# Tuning a nanobody against a bacterial acyl carrier protein

The target, acyl carrier protein: MADIETRVKEIIAEQLKVDDVANVTNEASFIDDLGADSLDTVQLIMELESEFDIEIPDEESTKIKTVQDAIDFIKANAK

The starting binder, a 122-residue nanobody: QVQLQESGGGLVQAGGSLRLSCAASGTTFRIPEMGWYRQAPGKERELVASILYFGGTNYADSVKGRFTISRDNAKNTVYLQMNSLKPEDTAVYYCAVLVLINSRRGETEWYWGQGTQVTVSS

Folding the sequences together gives this model.
């Protein structure tokens, strides 16, 4: 199984249509750095929920703004 | 089916305030974008303010500093606080929401409220 960080970055690159996954740096902001629009960010959250079989409450999902935020949340909540 | 329930319009004196509300029902998906548009007689419908699921906002230049948009994701409700109202703000205000109708394909559709009249007298 690929590690969580690698898998999260692959999902982000696919969902946000980032050509080179190397550009999905841990510090990158989905909206400001990776060009996500509103639909992109909603779909990304839902895809992370599906991939890792977790539920992300609304109040937590709005705090997930960077690649690192996503990685941290998933590491804390996935098996 | 997605339904929008608008409220808060009415008649107010210039310099006054109104708060518009719009609740969306009929979807279980997160709503990526919600907003308020307005249309005065003889004019095209124009964006007043919009707000993203994650909190990013956009305002028309004519309302910046006077109007504040917010949303409550748990209630799927969007609000427009309108302060320092001017006669030129008189219009029908429409709630609009971008709804995800097929999460797998990422398909969306805009839904529009029936509109609520805001009239600002001098």
């Amino acid at each position: 199984m690929a590690d969580i960080e690698t898998r999260v970055k692959e999902i982000i690159a696919e969902q946000l249509k980032v050509d080179d996954v190397a550009n999905v740096t841990n510090e990158a902001s989905f909206i400001d750095d990776l060009g996500a629009d509103s639909l992109d960010t909603v779909q990304l959250i839902m895809e992370l929920e599906s991939e890792f079989d977790i539920e992300i409450p609304d109040e937590e999902s709005t705090k997930i703004k960077t690649v690192q935020d996503a990685i941290d949340f998933i590491k804390a909540n996935a098996k | 089916q997605v339904q929008l329930q608008e409220s808060g319009g009415g008649l107010v004196q210039a310099g006054g305030s109104l708060r518009l509300s719009c609740a969306a029902s009929g979807t279980t998906f997160r709503i990526p974008e919600m907003g308020w548009y307005r249309q005065a007689p003889g004019k095209e419908r124009e964006l007043v303010a919009s707000i993203l699921y994650f909190g990013g906002t956009n305002y028309a230049d004519s309302v910046k500093g006077r109007f504040t948009i917010s949303r409550d994701n748990a209630k799927n409700t969007v609000y427009l606080q309108m302060n320092s109202l001017k006669p030129e703000d008189t219009a029908v205000y429409y709630c609009a929401v971008l709804v995800l109708i097929n999460s797998r394909r990422g398909e969306t559709e805009w839904y529009w409220g029936q509109g609520t009249q805001v009239t600002v007298s001098s």

The site spanned a helical stretch of the target from S38 to E49, a shorter one around D58, S61 and T62, and neighboring loops. It mixed greasy side chains (L39, V42, I45, M46) with acidic ones (E47, E49, D58). The nanobody met it with F29, R30 and P32 in CDR1, L52, Y53 and F54 in CDR2, L100 and T108 in CDR3, and framework residue N73. Numbering runs sequentially along each chain, without an antibody scheme.

All structures and binding outcomes here are computational estimates, and none was measured. Each round changed the best nanobody so far, called the reference, and was compared with it.

## Round 1: P32F/L100F

P32F/L100F was predicted to weaken binding. P32 had rested on the target's S38, L39 and V42 and made a backbone hydrogen bond to S38, while L100 lay against L39 and M46. The variant had no reliable pose. Two aromatic rings may have crowded this patch, though neither could be blamed individually.

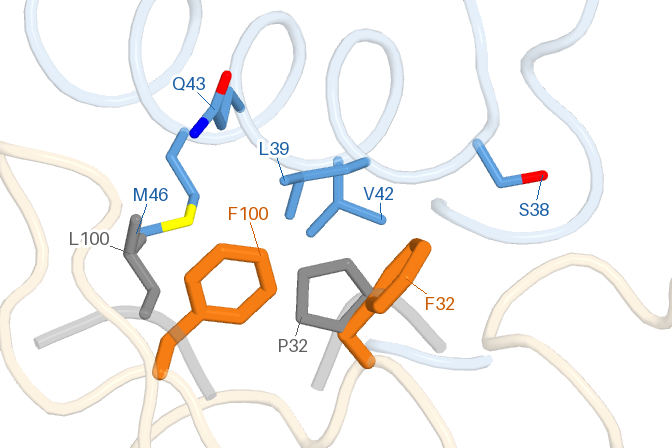
P32F/L100F beside target S38, L39, V42 and M46, with old side chains gray, new ones orange and target residues blue. These views use one predicted model apiece and draw its polar contacts as dashes; the discussion ignores those that don't recur across predictions.

## Round 2: R30T

Predicted affinity fell sharply with R30T. The arginine had lain across the target's V42, formed salt bridges with E49 and D58, and hydrogen-bonded to the backbone of I56. Threonine is short and uncharged, which probably explains why no convincing complex emerged.

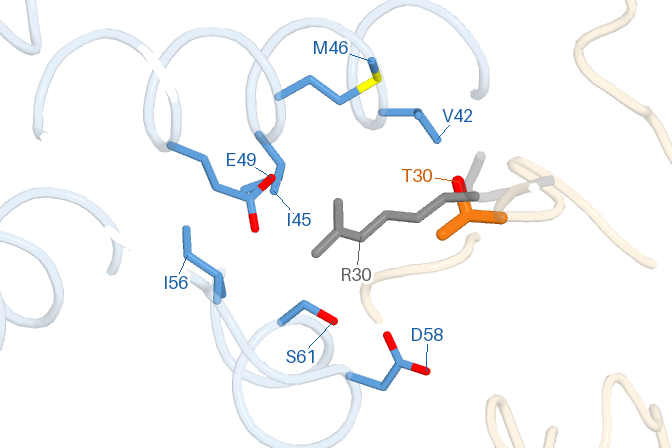
R30T with target V42, E49, I56 and D58.

## Round 3: R30S

R30S was strongly disfavored by the calculation, and its placement was uncertain too. Serine can hydrogen-bond, but it lacks the reach and charge to pair with the target's E49 and D58. A small polar group appeared to be no substitute for arginine.

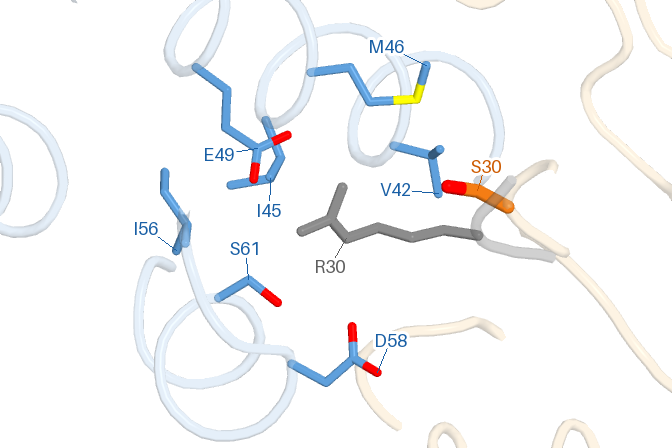
R30S laid onto the reference pose, near target V42, E49 and D58.

## Round 4: E33L/F54K

E33L/F54K was predicted to be very damaging. E33 had only grazed the target's S38, whereas F54 had covered T41, I45, S61 and T62. Putting a charge in place of that ring was the likelier cause, but the changes came together and left no trustworthy pose to inspect.

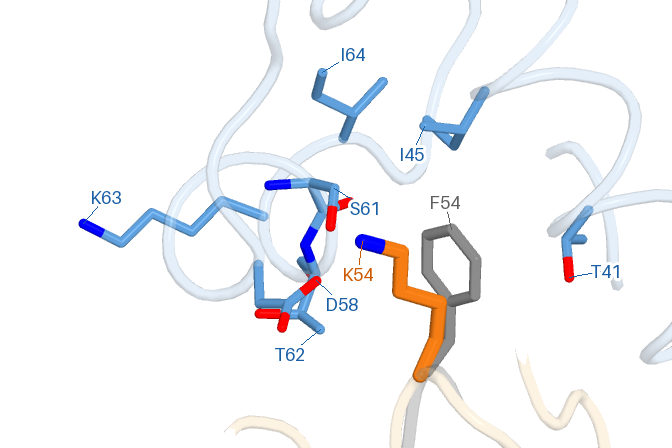
F54K overlaid on the reference pose, with target T41, I45, S61 and T62.

## Round 5: P32V/F54K

By the score, P32V/F54K was far inferior, and the model could not place it with confidence. Lysine again displaced the CDR2 ring, while valine replaced the proline lying on the target's S38, L39 and V42. Valine is similarly compact but does not lock the backbone. Either change could have been responsible.

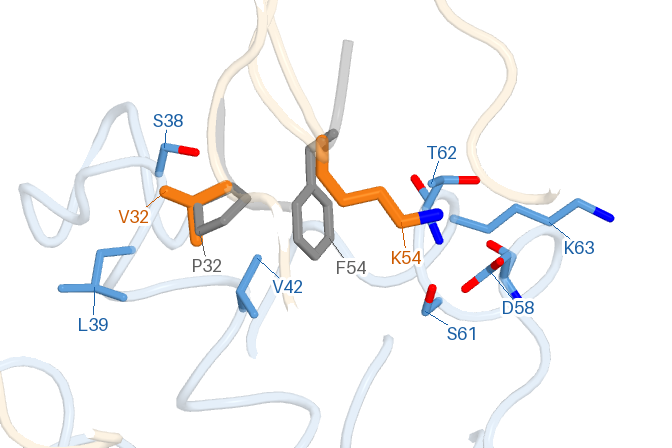
P32V/F54K mapped onto the reference pose, near target S38, V42, S61 and T62.

## Round 6: L52T

L52T was predicted to strengthen binding, and it became the new reference. This CDR2 residue leaned on the target's S38 both before and after, so the contacts did not explain the gain. A smaller, more polar side chain may simply have been a comfortable neighbor for serine.

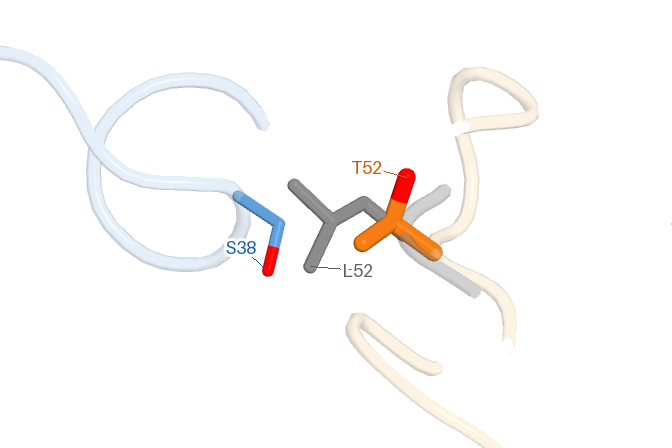
L52T next to target S38.

## Round 7: Y53R

The calculation heavily disfavored Y53R. The CDR2 tyrosine had fitted against the target's V42, D58, S61 and T62, with a hydrogen bond to D58. Arginine might seem a natural partner for that aspartate, yet no dependable pose resulted. The flat ring probably mattered, and the binder's R30 already supplied a positive charge there.

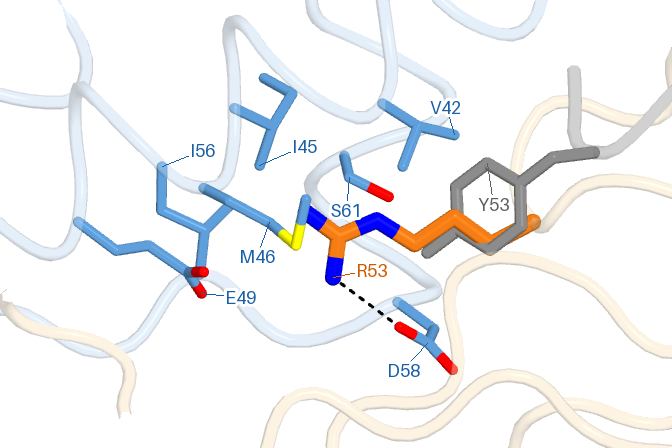
Y53R among target V42, D58 and S61.

## Round 8: T52I/F54S

T52I/F54S brought a large drop in predicted affinity. T52 had touched the target's S38, and F54 now rested on T41 and T62. Serine may have been too short to bridge that space, although isoleucine could also have contributed. The complex was too uncertain to show which.

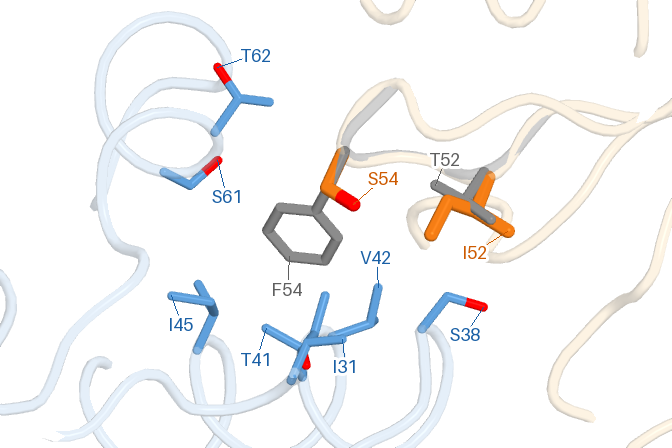
T52I/F54S placed on the reference pose, with target S38, T41 and T62.

## Round 9: L100I/S103D

L100I/S103D was superior by the score, and both CDR3 changes were carried forward. Position 100 moved from the target's M46, by then its only steady partner, to L39. Position 103 traded a backbone hydrogen bond to Q43 for contact with M46, and the binder's F54 picked up V42. The loop may have spread more evenly over the greasy helix face, but neither change was tested alone.

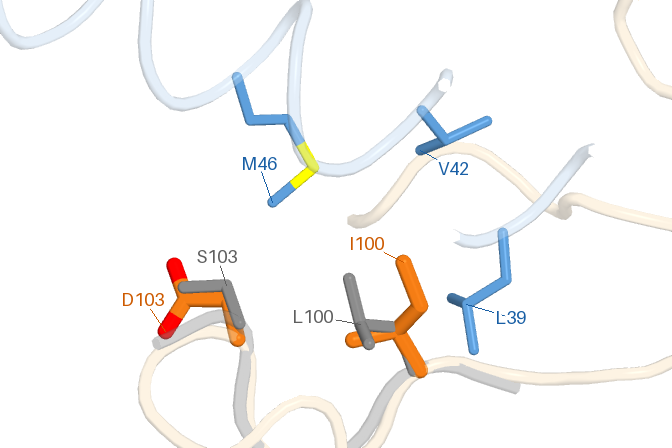
L100I/S103D against target L39, V42 and M46.

## Round 10: F29G/T52K

F29G/T52K was predicted to weaken binding severely. Glycine removed the ring that had lain on the target's M46 and could have loosened CDR1, while lysine put a long, charged chain at the position facing S38. With no credible pose, their effects remained entangled.

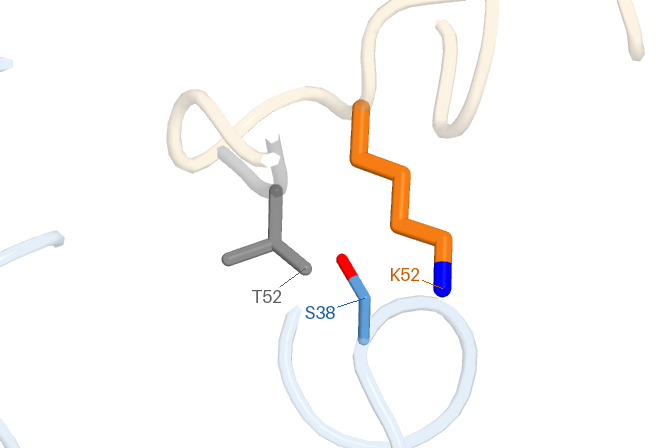
T52K beside target S38.

## Round 11: T52F/D103R

T52F/D103R was predicted to be tolerated, scoring about level with the reference, which was retained. F52 still touched the target's S38. R103 kept the contact with M46 and added a salt bridge to E47, a hydrogen bond to M46's backbone and another from its own backbone to Q43.

Elsewhere, the binder's R30 lost a hydrogen bond to the target's S61 as Y53 gained one, and F54 shifted from V42 to S61. The attractive new salt bridge brought no net gain, perhaps because it was exposed to water or because F52 offset it.

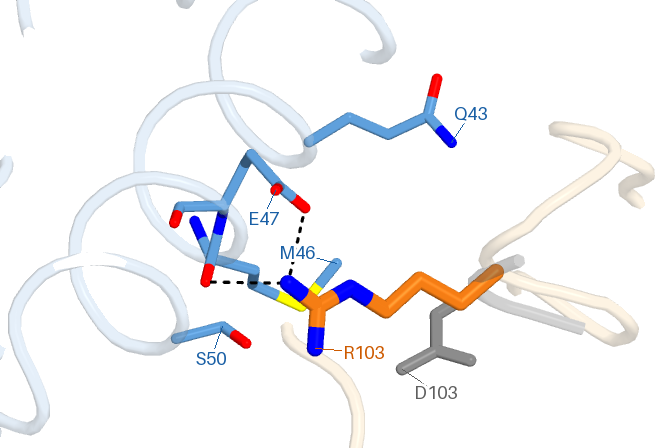
D103R with target Q43, M46 and E47.

## Round 12: F54Q/L98M

Predicted affinity rose with F54Q/L98M, which became the reference. F54 had sat against the target's T41, V42 and T62. Glutamine kept T62 and hydrogen-bonded to the backbone of S61 and I64, a job its amide can do and a phenyl ring cannot. In CDR3, M98 just brushed S38 and L39, where leucine had made no lasting contact.

The binder's E33 gained a hydrogen bond to the target's S38, while P32 swapped its own bond to that serine for packing. D103 gained a backbone bond to Q43; R30 let go of S61 and Y53 of T62. Glutamine's bonds were a plausible source of the improvement, though the credit belonged to the pair.

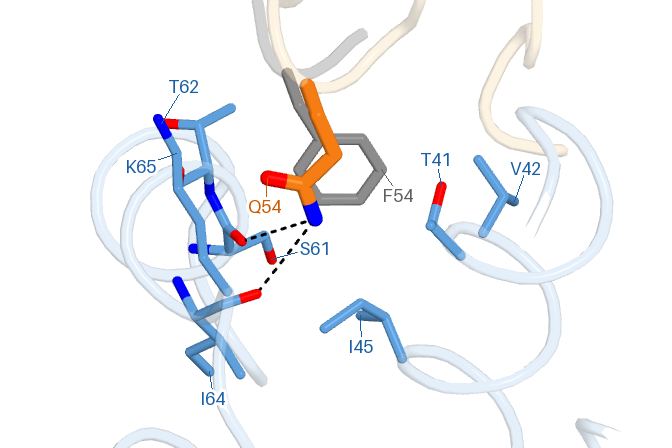
F54Q near target S61, T62 and I64.

## Round 13: F29Y/R30Y

F29Y/R30Y scored far below the reference and yielded no well-defined complex. F29 by now hardly met the target's M46, but R30 still held E49, D58 and the I56 backbone. Tyrosine cannot form those salt bridges, so the earlier arginine replacements pointed to R30Y as the probable cause.

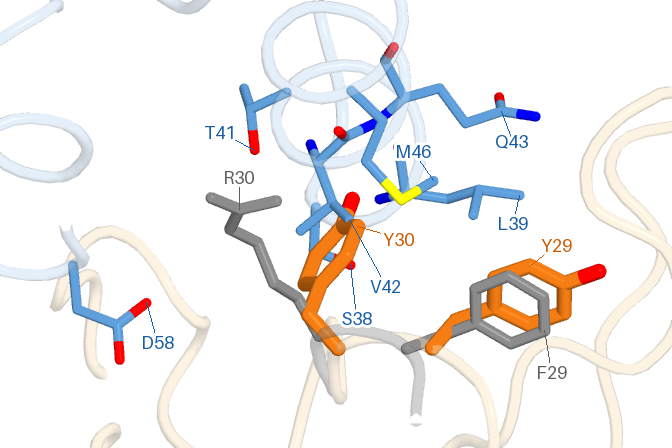
F29Y/R30Y superimposed on the reference pose, near target V42, M46 and D58.

## Round 14: Q54K

On its own, Q54K was predicted to be highly damaging. Glutamine had bonded to the target backbone at S61 and I64, and with lysine the pose became unreliable. Since both phenylalanine and glutamine had been accommodated, charge was the likely problem, possibly worsened by the target's nearby K65. That reading also fitted rounds 4 and 5.

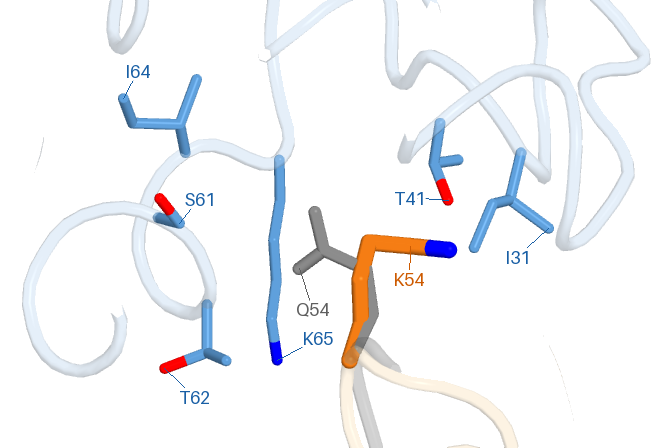
Q54K laid onto the reference pose, with target S61, T62, I64 and K65.

## Round 15: R30A/I100W

R30A/I100W was strongly disfavored, with no secure docking predicted. Alanine removed the charge facing the target's E49 and D58, and tryptophan added considerable bulk where isoleucine had met L39. Losing arginine was probably enough, so the round said little about tryptophan.

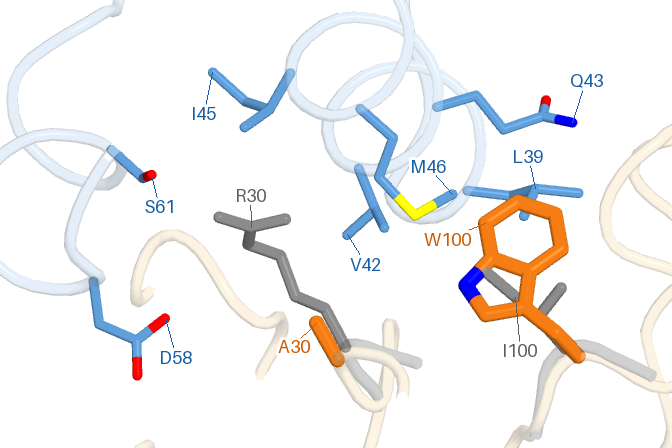
R30A/I100W set on the reference pose, beside target L39, V42 and D58.

## Round 16: P32S/R104L

Predicted binding was much weaker with P32S/R104L. Proline had nestled against the target's S38, L39 and V42, whereas R104 in CDR3 had only skimmed E47. No firm pose was found. The lost proline seemed the stronger suspect, though removing a positive charge near an acid could also have hurt.

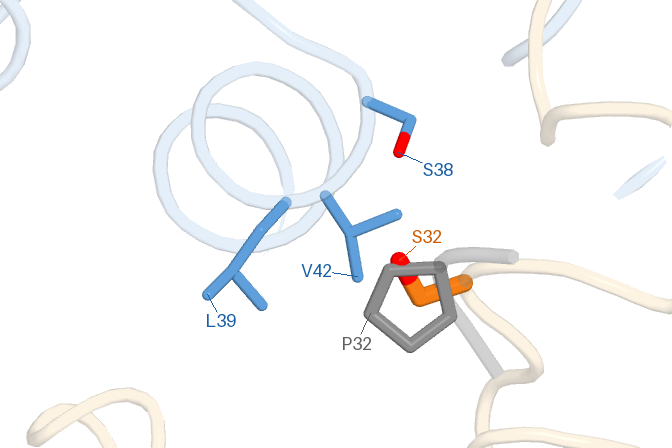
P32S facing target S38, L39 and V42.

## Round 17: P32T

P32T was far inferior by the score and likewise left the binding mode unresolved. This time the proline was changed alone. Its nonpolar ring probably suited the target's L39 and V42 while holding CDR1 in shape, consistent with the setbacks in variants carrying phenylalanine, valine or serine here.

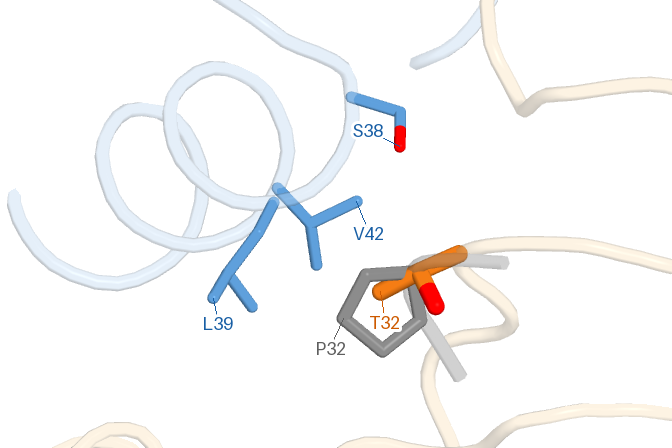
P32T alongside target S38, L39 and V42.

## Round 18: T57I/M98I

The calculation disfavored T57I/M98I, though less severely. Position 57 in CDR2 had no persistent target contact as either residue, and I98 lost methionine's faint touch on the target's S38 and L39. Such small contact differences explained little; an indirect effect on loop shape was possible.

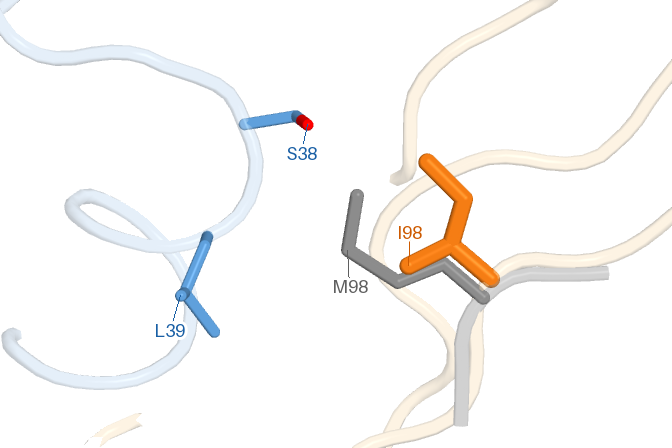
M98I near target S38 and L39.

## Round 19: F29Y/Y53R

F29Y/Y53R caused a steep fall in predicted affinity, and the variant could not be positioned reliably. F29 had been marginal at the target's M46, while Y53 had lain on V42, D58 and S61 and bonded to D58. Y53R alone had been similarly costly in round 7, so it probably accounted for the result.

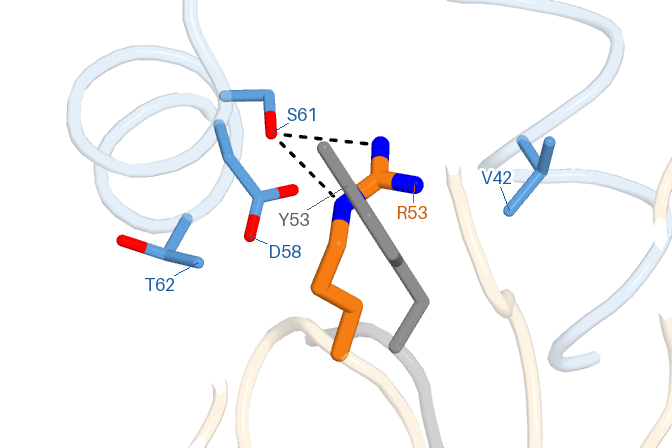
Y53R with target V42, D58, S61 and T62.

## The resulting design

The best design came from round 12 and carried L52T/F54Q/L98M/L100I/S103D. It was far superior to the start by the score, although confidence in its predicted interface was only moderate.

Its sequence: QVQLQESGGGLVQAGGSLRLSCAASGTTFRIPEMGWYRQAPGKERELVASITYQGGTNYADSVKGRFTISRDNAKNTVYLQMNSLKPEDTAVYYCAVMVIINDRRGETEWYWGQGTQVTVSS

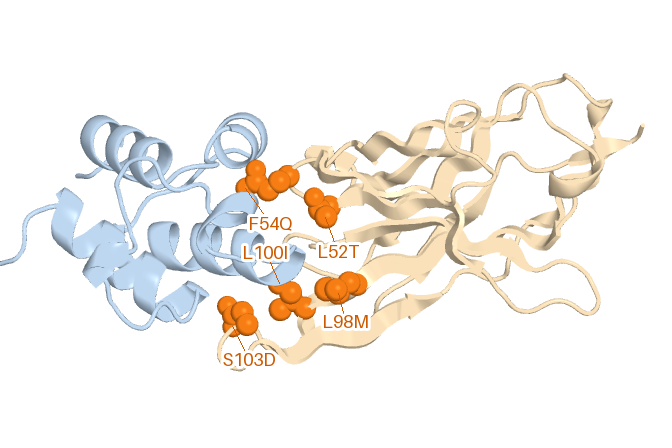
The final complex, with the target pale blue, the binder pale orange and side chains that differ from the start as orange spheres.

## What this target wants

The predictions favor a binder built around R30, P32 and Y53. Position 30 needs a long, positive side chain reaching the target's E49 and D58. Position 32 calls for proline against S38, L39 and V42, and position 53 for an aromatic ring that can also hydrogen-bond to D58.

Around that core, the calculations favor threonine at binder position 52 and a neutral residue with some reach at 54, where glutamine met the target backbone at S61 and I64. In CDR3 they favor a medium-sized aliphatic residue at 100 against the target's L39, with M98 and D103 supported only as parts of paired changes. Position 103 appears open to either charge.

The changes to avoid, by these predictions, are replacing R30 or P32 and putting arginine at 53 or lysine at 54. Aromatics at 100 remain doubtful, having been tried only alongside other changes. Although the site is acidic, the calculations give no general reward for adding positive charge.